The binder covers a patch of the extracellular serine-rich protein where a strand and adjoining loops lie between a helical face and a stretch near the C-terminus. The binder itself is a helical miniprotein of 94 residues.

Target sequence: MAIALLSTLSSLVVSAPHNTPTSNKLIPVVVGGAQSLFVPNVVRAKVGDVIQFQFSNGNHTVTQSDETSGCQPLQKTKPDAVHSGHIPFQEGQKEVGTFNMPVANTEPMFLYCATGPHCQIGQVMVVNPMNEEQVVNYAKVSAAAKENVDGAGVTGGAVGKIPVEAAAFIPAQKPEKKG

Starting binder: MSLEEKILDALDKLAKGEEPLKTIKELKEAVMKYMEESKSAKRNVLAFKLFDLATTNVYNKKNPKDLLAKEYPVEEMDKKLKKYRKEFEKALKE

Modelled complex:
């Protein structure tokens, strides 16, 4: 009984072996916005922080790639790589979809939106870049990608929702007509 | 106008609060084209950082009590924008 519970909790708490939590911030990122972006598109976070992606109007994802493969899901080779799935927001919704990604280590993460052309038109970001050139180079390789490739399964975070009043963006007004 | 002038003009418009969402689109397009053409790592870093800071600050000004504005306070973002803008202008003269 107690041993099984401890094993379950250890599995839920397992992170990189050498990372001690030093922070517990909830760091918001707007996904989509008016111009299909991540806002901000660079985040510096510590182990123990959670990045809360808040999904604005339209259809967006948070999908991890590697540094040099713009708009390609890292899940193809690393099944634990981050993918939120597609999280839409329709005008007039009372809740905003979220993807809550725990920061398990401080290694750079390269993220893109897998919807339509969003990756190539600049919906990319870097978590914990080693330098600013890394951010520019990721944006450039993503803009040059021939194909924006979707992720597979939801992993690396928890899908949730918050009231529109708590969102870091101003949600679109609900249309008055059935469209 | 040159891409550099378009970037600086968009930053001026955002500082004045002129059509912020339209101006973000203009800034994005100018910065993305600038980085494609420019061979300067330094100027590319500054241009892209200014784009990110300016965009984030537009959202924070609209929602100053939101969680995003608490993480990235408007006053600190304005200070960073002024600093990096001066660095960008200096780098353009080099």
């Amino acid at each position: 009984m107690a041993i099984a519970l401890l094993s379950t909790l250890s599995s839920l708490v397992v992170s990189a072996p050498h990372n001690t939590p030093t922070s517990n911030k909830l760091i918001p990122v707007v996904v989509g916005g008016a111009q299909s972006l991540f806002v901000p598109n660079v985040v510096r976070a510590k182990v123990g922080d959670v990045i809360q992606f808040q999904f604005s109007n339209g259809n967006h994802t948070v999908t991890q790639s590697d540094e040099t493969s713009g708009c390609q899901p890292l899940q193809k080779t690393k099944p634990d790589a981050v993918h939120s799935g597609h999280i839409p927001f329709q005008e007039g919704q009372k809740e905003v979809g979220t993807f809550n990604m725990p920061v398990a280590n401080t290694e750079p993460m390269f993220l893109y939106c897998a919807t339509g052309p969003h990756c190539q038109i600049g919906q990319v970001m870097v978590v914990n870049p080693m330098n600013e050139e890394q951010v520019v180079n990721y944006a450039k390789v993503s803009a040059a990608a021939k194909e924006n490739v979707d992720g597979a399964g939801v992993t690396g975070g928890a899908v949730g929702k918050i009231p529109v009043e708590a969102a870091a963006f101003i949600p679109a007004q609900k249309p008055e007509k059935k469209g | 106008m040159s891409l550099e002038e378009k970037i600086l003009d968009a930053l001026d418009k955002l500082a004045k609060g002129e059509e912020p969402l339209k101006t973000i689109k203009e800034l994005k397009e100018a910065v993305m084209k600038y980085m494609e053409e420019s061979k300067s790592a330094k100027r590319n870093v500054l241009a892209f950082k200014l784009f990110d800071l300016a965009t984030t600050n537009v959202y924070n000004k609209k929602n100053p009590k939101d969680l995003l504005a608490k993480e990235y306070p408007v006053e600190e973002m304005d200070k960073k924008l002024k600093k990096y803008r001066k660095e960008f202008e200096k780098a353009l003269k080099e």

None of these binders has been made or tested, so all structures and binding outcomes are predictions. Each variant is compared with the parent sequence, meaning the best design so far.

Q: Where does the L67E variant land relative to the parent sequence?

A: Far below it in predicted binding. L67, in the binder's fourth helix, rests against target P28, and with glutamate no reliable complex emerges. A charged group is probably a poor partner for the nonpolar proline ring.

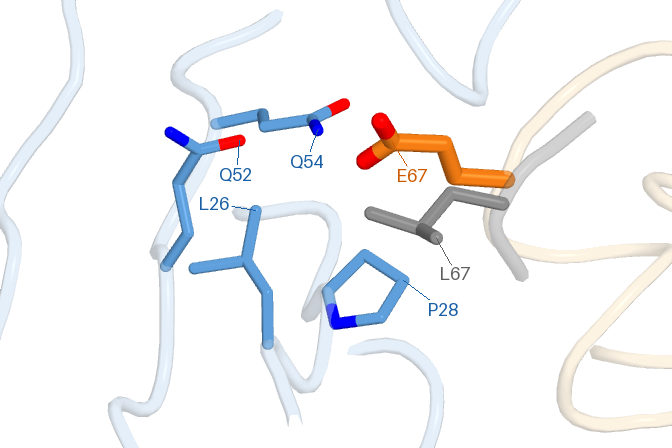
L67E beside target L26 and P28, with the old side chain gray, the new one orange and target residues blue. Only one of the repeated predictions is pictured each time, with dashes for its possible hydrogen bonds; the discussion ignores those that don't recur across predictions.

Q: Claim: the variant with L21K and F51P binds better than the parent sequence. Agree or disagree?

A: Disagree; it is predicted to bind far worse. In the parent, L21 in helix 2 meets target A34 and Q35, while F51 in helix 3 covers target L37. The variant cannot be placed with confidence. Proline may distort the helix and lysine adds charge at a nonpolar contact, but their effects cannot be separated.

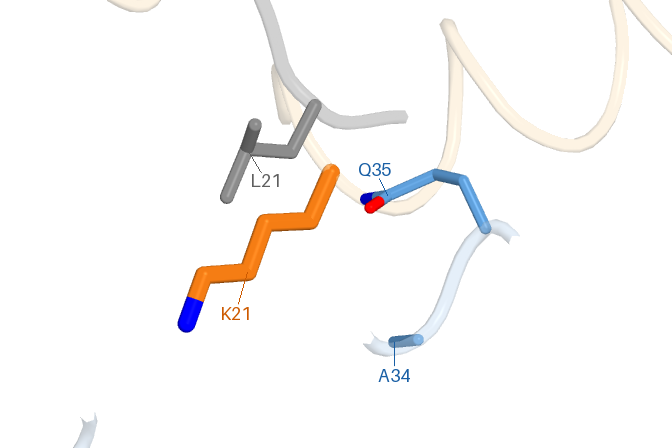
L21K beside target A34 and Q35.

Q: May I ask whether K49A with L67V is bad news for binding?

A: Yes, the prediction is very bad news. Binder K49, in helix 3, normally forms a salt bridge with target E132, which alanine cannot do, and valine may fall short of target P28. Either could explain why no dependable binding mode appears.

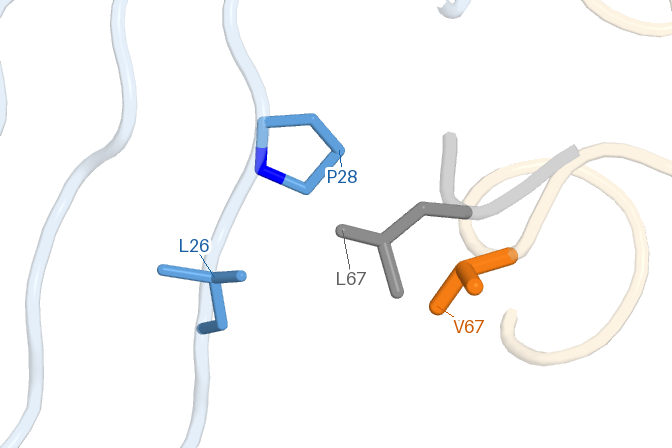
L67V, overlaid on the parent's pose, near target L26 and P28.

Q: Does M32V undermine what the parent sequence already does well?

A: Yes, predicted binding falls sharply and the docking becomes uncertain. M32 in helix 2 only grazes target A139 and A143, so its contacts do not explain the loss. Valine's weaker preference for helices may contribute.

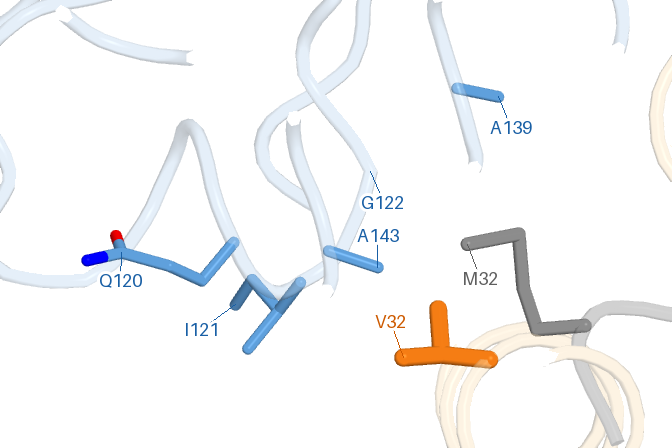
M32V among target I121, G122, A139 and A143.

Q: Where does the variant with K28T and E71K rank against the parent sequence?

A: Far below it, with no trustworthy modelled complex. Binder K28 in helix 2 hydrogen-bonds to the backbone of target Q35 and I121, and E71 in helix 4 forms a salt bridge with target K25. Threonine is probably too short for those bonds, while lysine at 71 would bring like charges together.

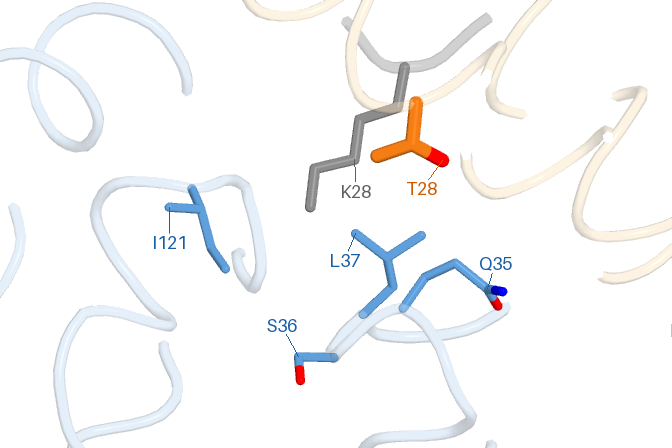
K28T beside target Q35, L37 and I121.

Q: Claim: M35V with L68W makes a better binder. Agree or disagree?

A: Disagree; computed binding is much worse. The parent's M35, in helix 2, contacts target V136 and K140, and its L68, in helix 4, lies against target P28 and A168. The variant finds no convincing fit. Tryptophan may be too bulky or valine too short, but neither edit is isolated.

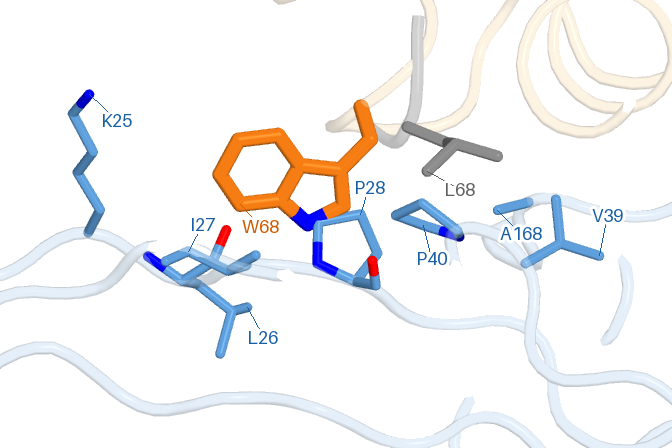
L68W, overlaid on the parent's pose, near target P28, V39, P40 and A168.

Q: Would you mind saying whether I24Y is bad news for binding?

A: Yes, binding is expected to be far weaker. I24 in helix 2 merely brushes target Q35 and L37, and the variant's placement is unresolved, so contacts offer little explanation. There may be no room for an aromatic ring.

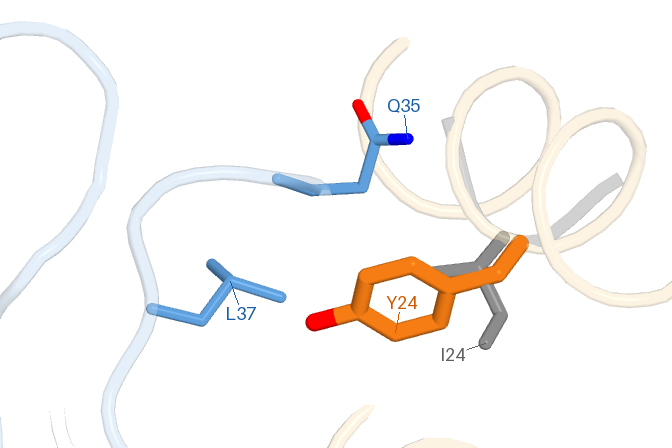
I24Y, overlaid on the parent's pose, near target Q35 and L37.

Q: Does L68V undermine the parent sequence's hold on the target?

A: Yes, the predicted hold is much weaker. Leucine reaches target P28 and A168, whereas the valine variant has no well-defined bound position. Both residues are nonpolar, which suggests that reach or shape matters here.

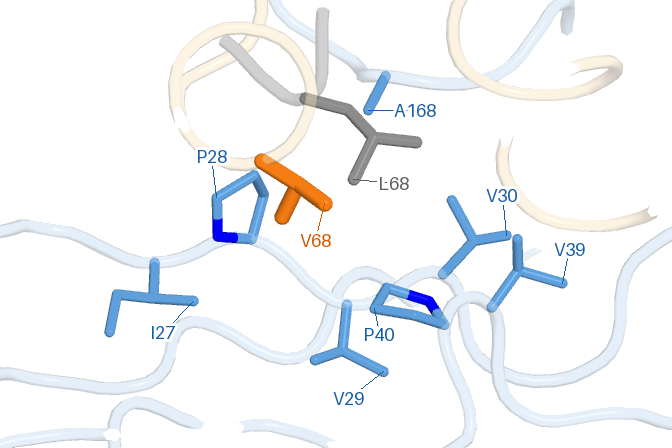
L68V, overlaid on the parent's pose, near target P28, V39 and A168.

Q: Where does the variant with V45Y and F48M land?

A: Far below the parent sequence in predicted binding. In helix 3, Y45 keeps target E132 and trades E133 for V135 and V136. M48 retains target V135 and A139 but loses N41 and V136. Binder M35, A41 and K49 also lose their packing against the target helix. A large ring at 45, or its absence at 48, may unsettle the fit between the helices.

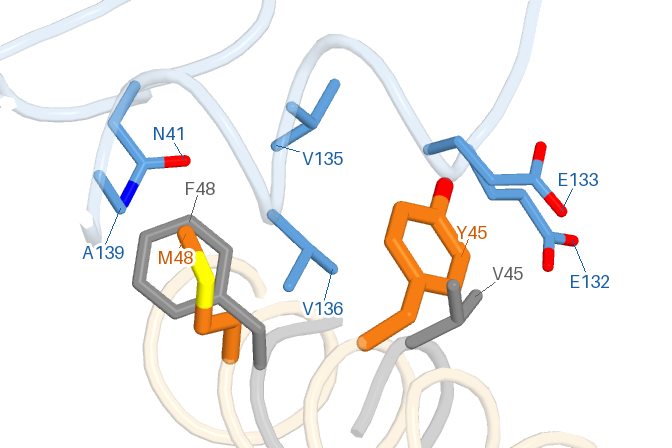
V45Y and F48M beside target N41, E132, E133, V135, V136 and A139.

Q: Claim: the F51Y variant outbinds the parent sequence. Agree or disagree?

A: Disagree; modelled binding is far poorer. Binder F51 lies on target L37, and adding just a hydroxyl leaves no credible complex. That polar group may be buried without a hydrogen-bond partner.

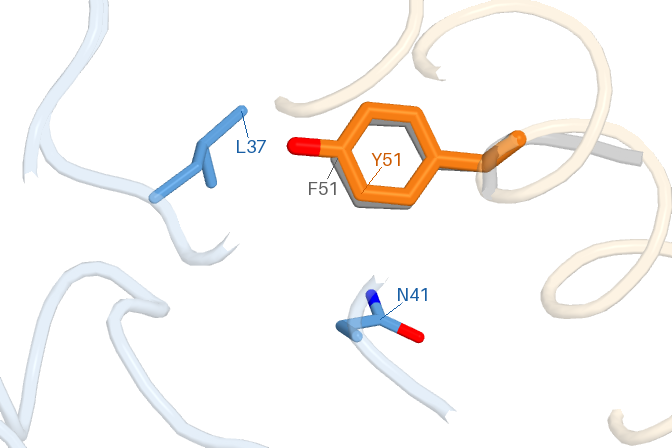
F51Y, overlaid on the parent's pose, near target L37 and N41.

Q: May I ask whether K28I spells trouble for binding?

A: Yes, serious trouble is predicted, and the binder's position becomes unclear. Isoleucine might still touch target L37, but its side chain cannot donate hydrogen bonds to the backbone of target Q35 and I121. Lysine's amino group therefore seems important.

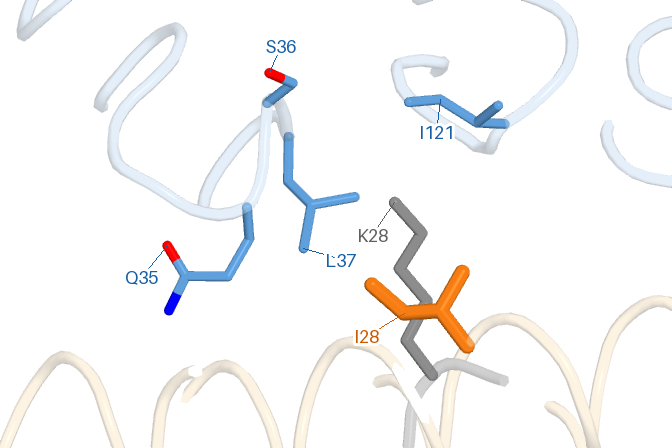
K28I beside target Q35, L37 and I121.

Q: Does A41S with V45I undermine what the parent sequence does well?

A: No, it builds on it, with better predicted binding. In helix 3, I45 keeps valine's contacts with target E132 and E133 and adds V136, which binder F48 gives up. S41 only skims target E133, where alanine packed. Elsewhere, binder M32 gains target I121 and G122, and binder Y59 gains target V30. Isoleucine's extra carbon plausibly fills a gap, though neither edit can claim the credit alone. Both are carried into the new parent sequence.

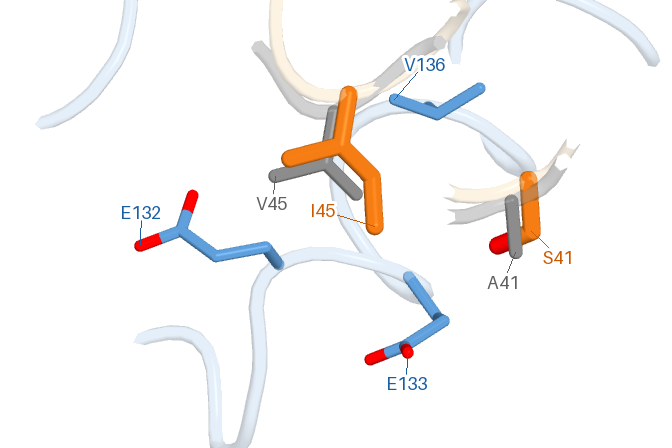
A41S and V45I beside target E132, E133 and V136.

Q: Where does the variant with K28T and F51V stand relative to this parent sequence?

A: Far below it in computed binding. T28 touches target Q35 and L37 but lacks lysine's hydrogen bonds, and V51 hardly reaches L37. Binder L21 and I24 also lose contacts with target Q35, as does binder M35 with target K140. Shortening both side chains appears to loosen helix 2's grip.

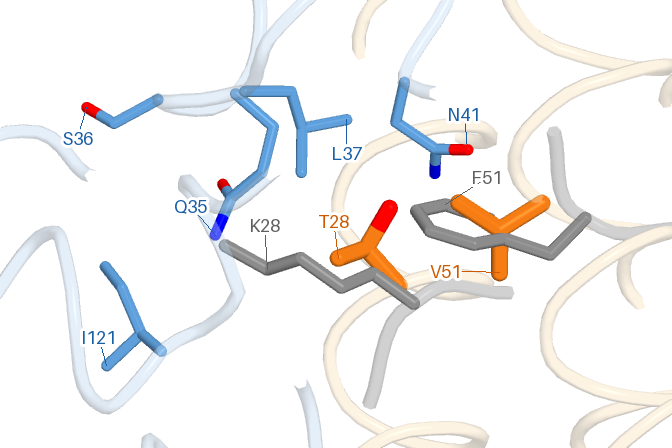
K28T and F51V beside target Q35, L37, N41 and I121.

Q: Claim: K49Y improves on the parent sequence. Agree or disagree?

A: Disagree; predicted binding is far worse, with no secure docking. Tyrosine cannot replace lysine's salt bridge to target E132. Together with the variant containing K49A, this suggests that positive charge matters here.

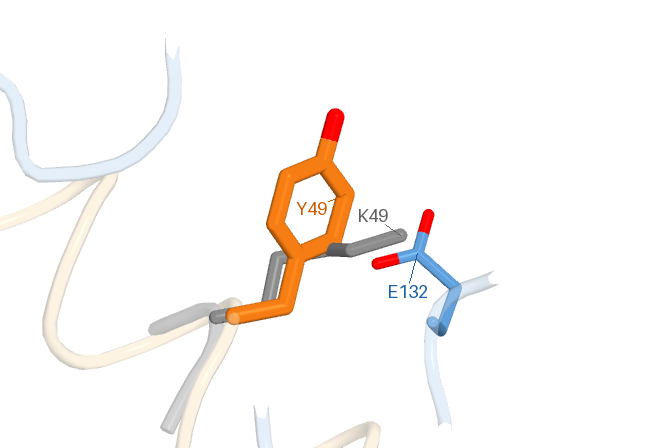
K49Y beside target E132.

Q: If you don't mind my asking, is K28M with M32V bad news?

A: Yes, a large loss is predicted, and no reliable arrangement emerges. Methionine approaches lysine's length but lacks its amino group, while valine at 32 may miss target I121 and G122, which M32 now touches. M32V fares badly alone in the earlier parent, so the share due to K28M is unknown.

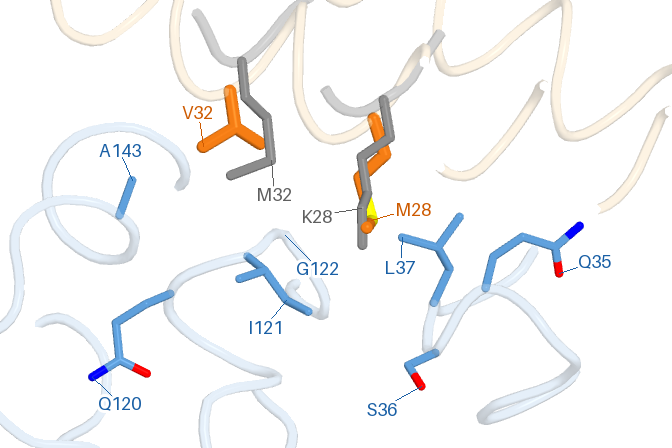
K28M and M32V beside target Q35, L37, I121 and G122.

Q: Does L68Y undermine what the parent sequence already achieves?

A: No, it is predicted to strengthen binding. Tyrosine keeps target P28 and A168, adds V30, V39 and P40, and hydrogen-bonds to the backbone of V39. Binder K62 gains hydrogen bonds to the backbone of target A167 and F169, and binder F48 regains target V136. In exchange, binder L21 loses its bond to target Q35, and binder T56 leaves target V39. The ring seems to fill a nonpolar hollow while its hydroxyl anchors it, a combination that neither valine nor tryptophan offers. L68Y joins the parent sequence.

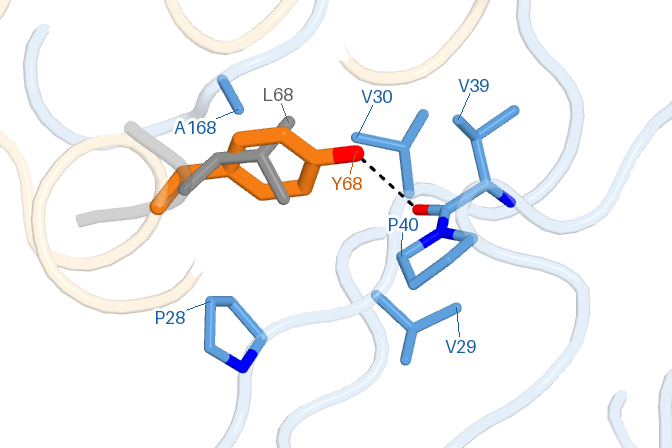
L68Y among target P28, V30, V39, P40 and A168.

Q: Where does the variant with E71R and Y72A land?

A: Far below the parent sequence in predicted binding, with no settled complex. Binder E71 pairs with target K25, while Y72, in the following loop, lies against target P28 and P40 and hydrogen-bonds to the P28 backbone. Arginine reverses the charge and alanine removes the ring, and either could be responsible.

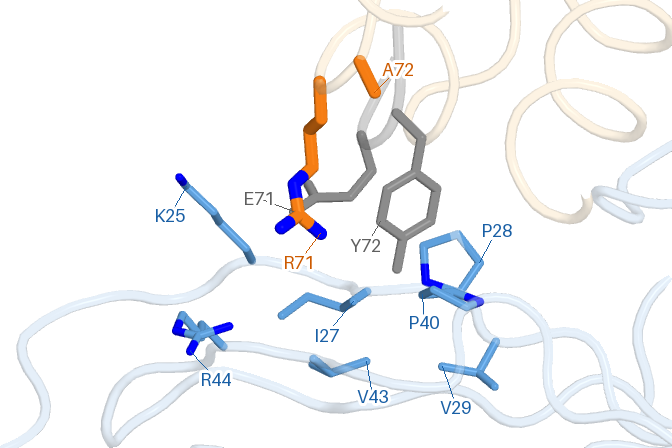
E71R and Y72A beside target K25, I27, P28 and P40.

The best design overall carries A41S, V45I and L68Y, and is predicted to bind far better than the start, with a confidently modelled interface.

Final binder: MSLEEKILDALDKLAKGEEPLKTIKELKEAVMKYMEESKSSKRNILAFKLFDLATTNVYNKKNPKDLYAKEYPVEEMDKKLKKYRKEFEKALKE

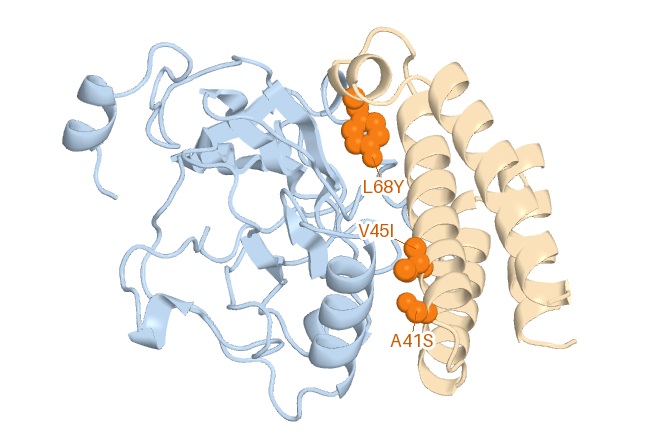
The final complex, with the target pale blue, the binder pale orange and side chains that differ from the start as orange spheres.

Against this target, the predictions favor closely fitted nonpolar side chains supported by specific polar contacts. On the binder, they favor tyrosine at 68 for the hollow around target P28, V39 and P40, flanked by L67 and Y72. Target L37 suits phenylalanine at 51, and target G122 suits methionine at 32. The target helix bearing V136 is best matched by binder M35, F48 and I45, the last accompanied by S41. The favored polar anchors are lysine at 28 for the backbone of target Q35 and I121, lysine at 49 for target E132, and glutamate at 71 for target K25. Support for binder positions 35, 41, 45, 48, 71 and 72 rests only on contacts and paired edits.

The predictions argue against removing those charged anchors, shortening 32 or 68 to valine, placing a negative charge at 67, or putting tyrosine at 24, 49 or 51.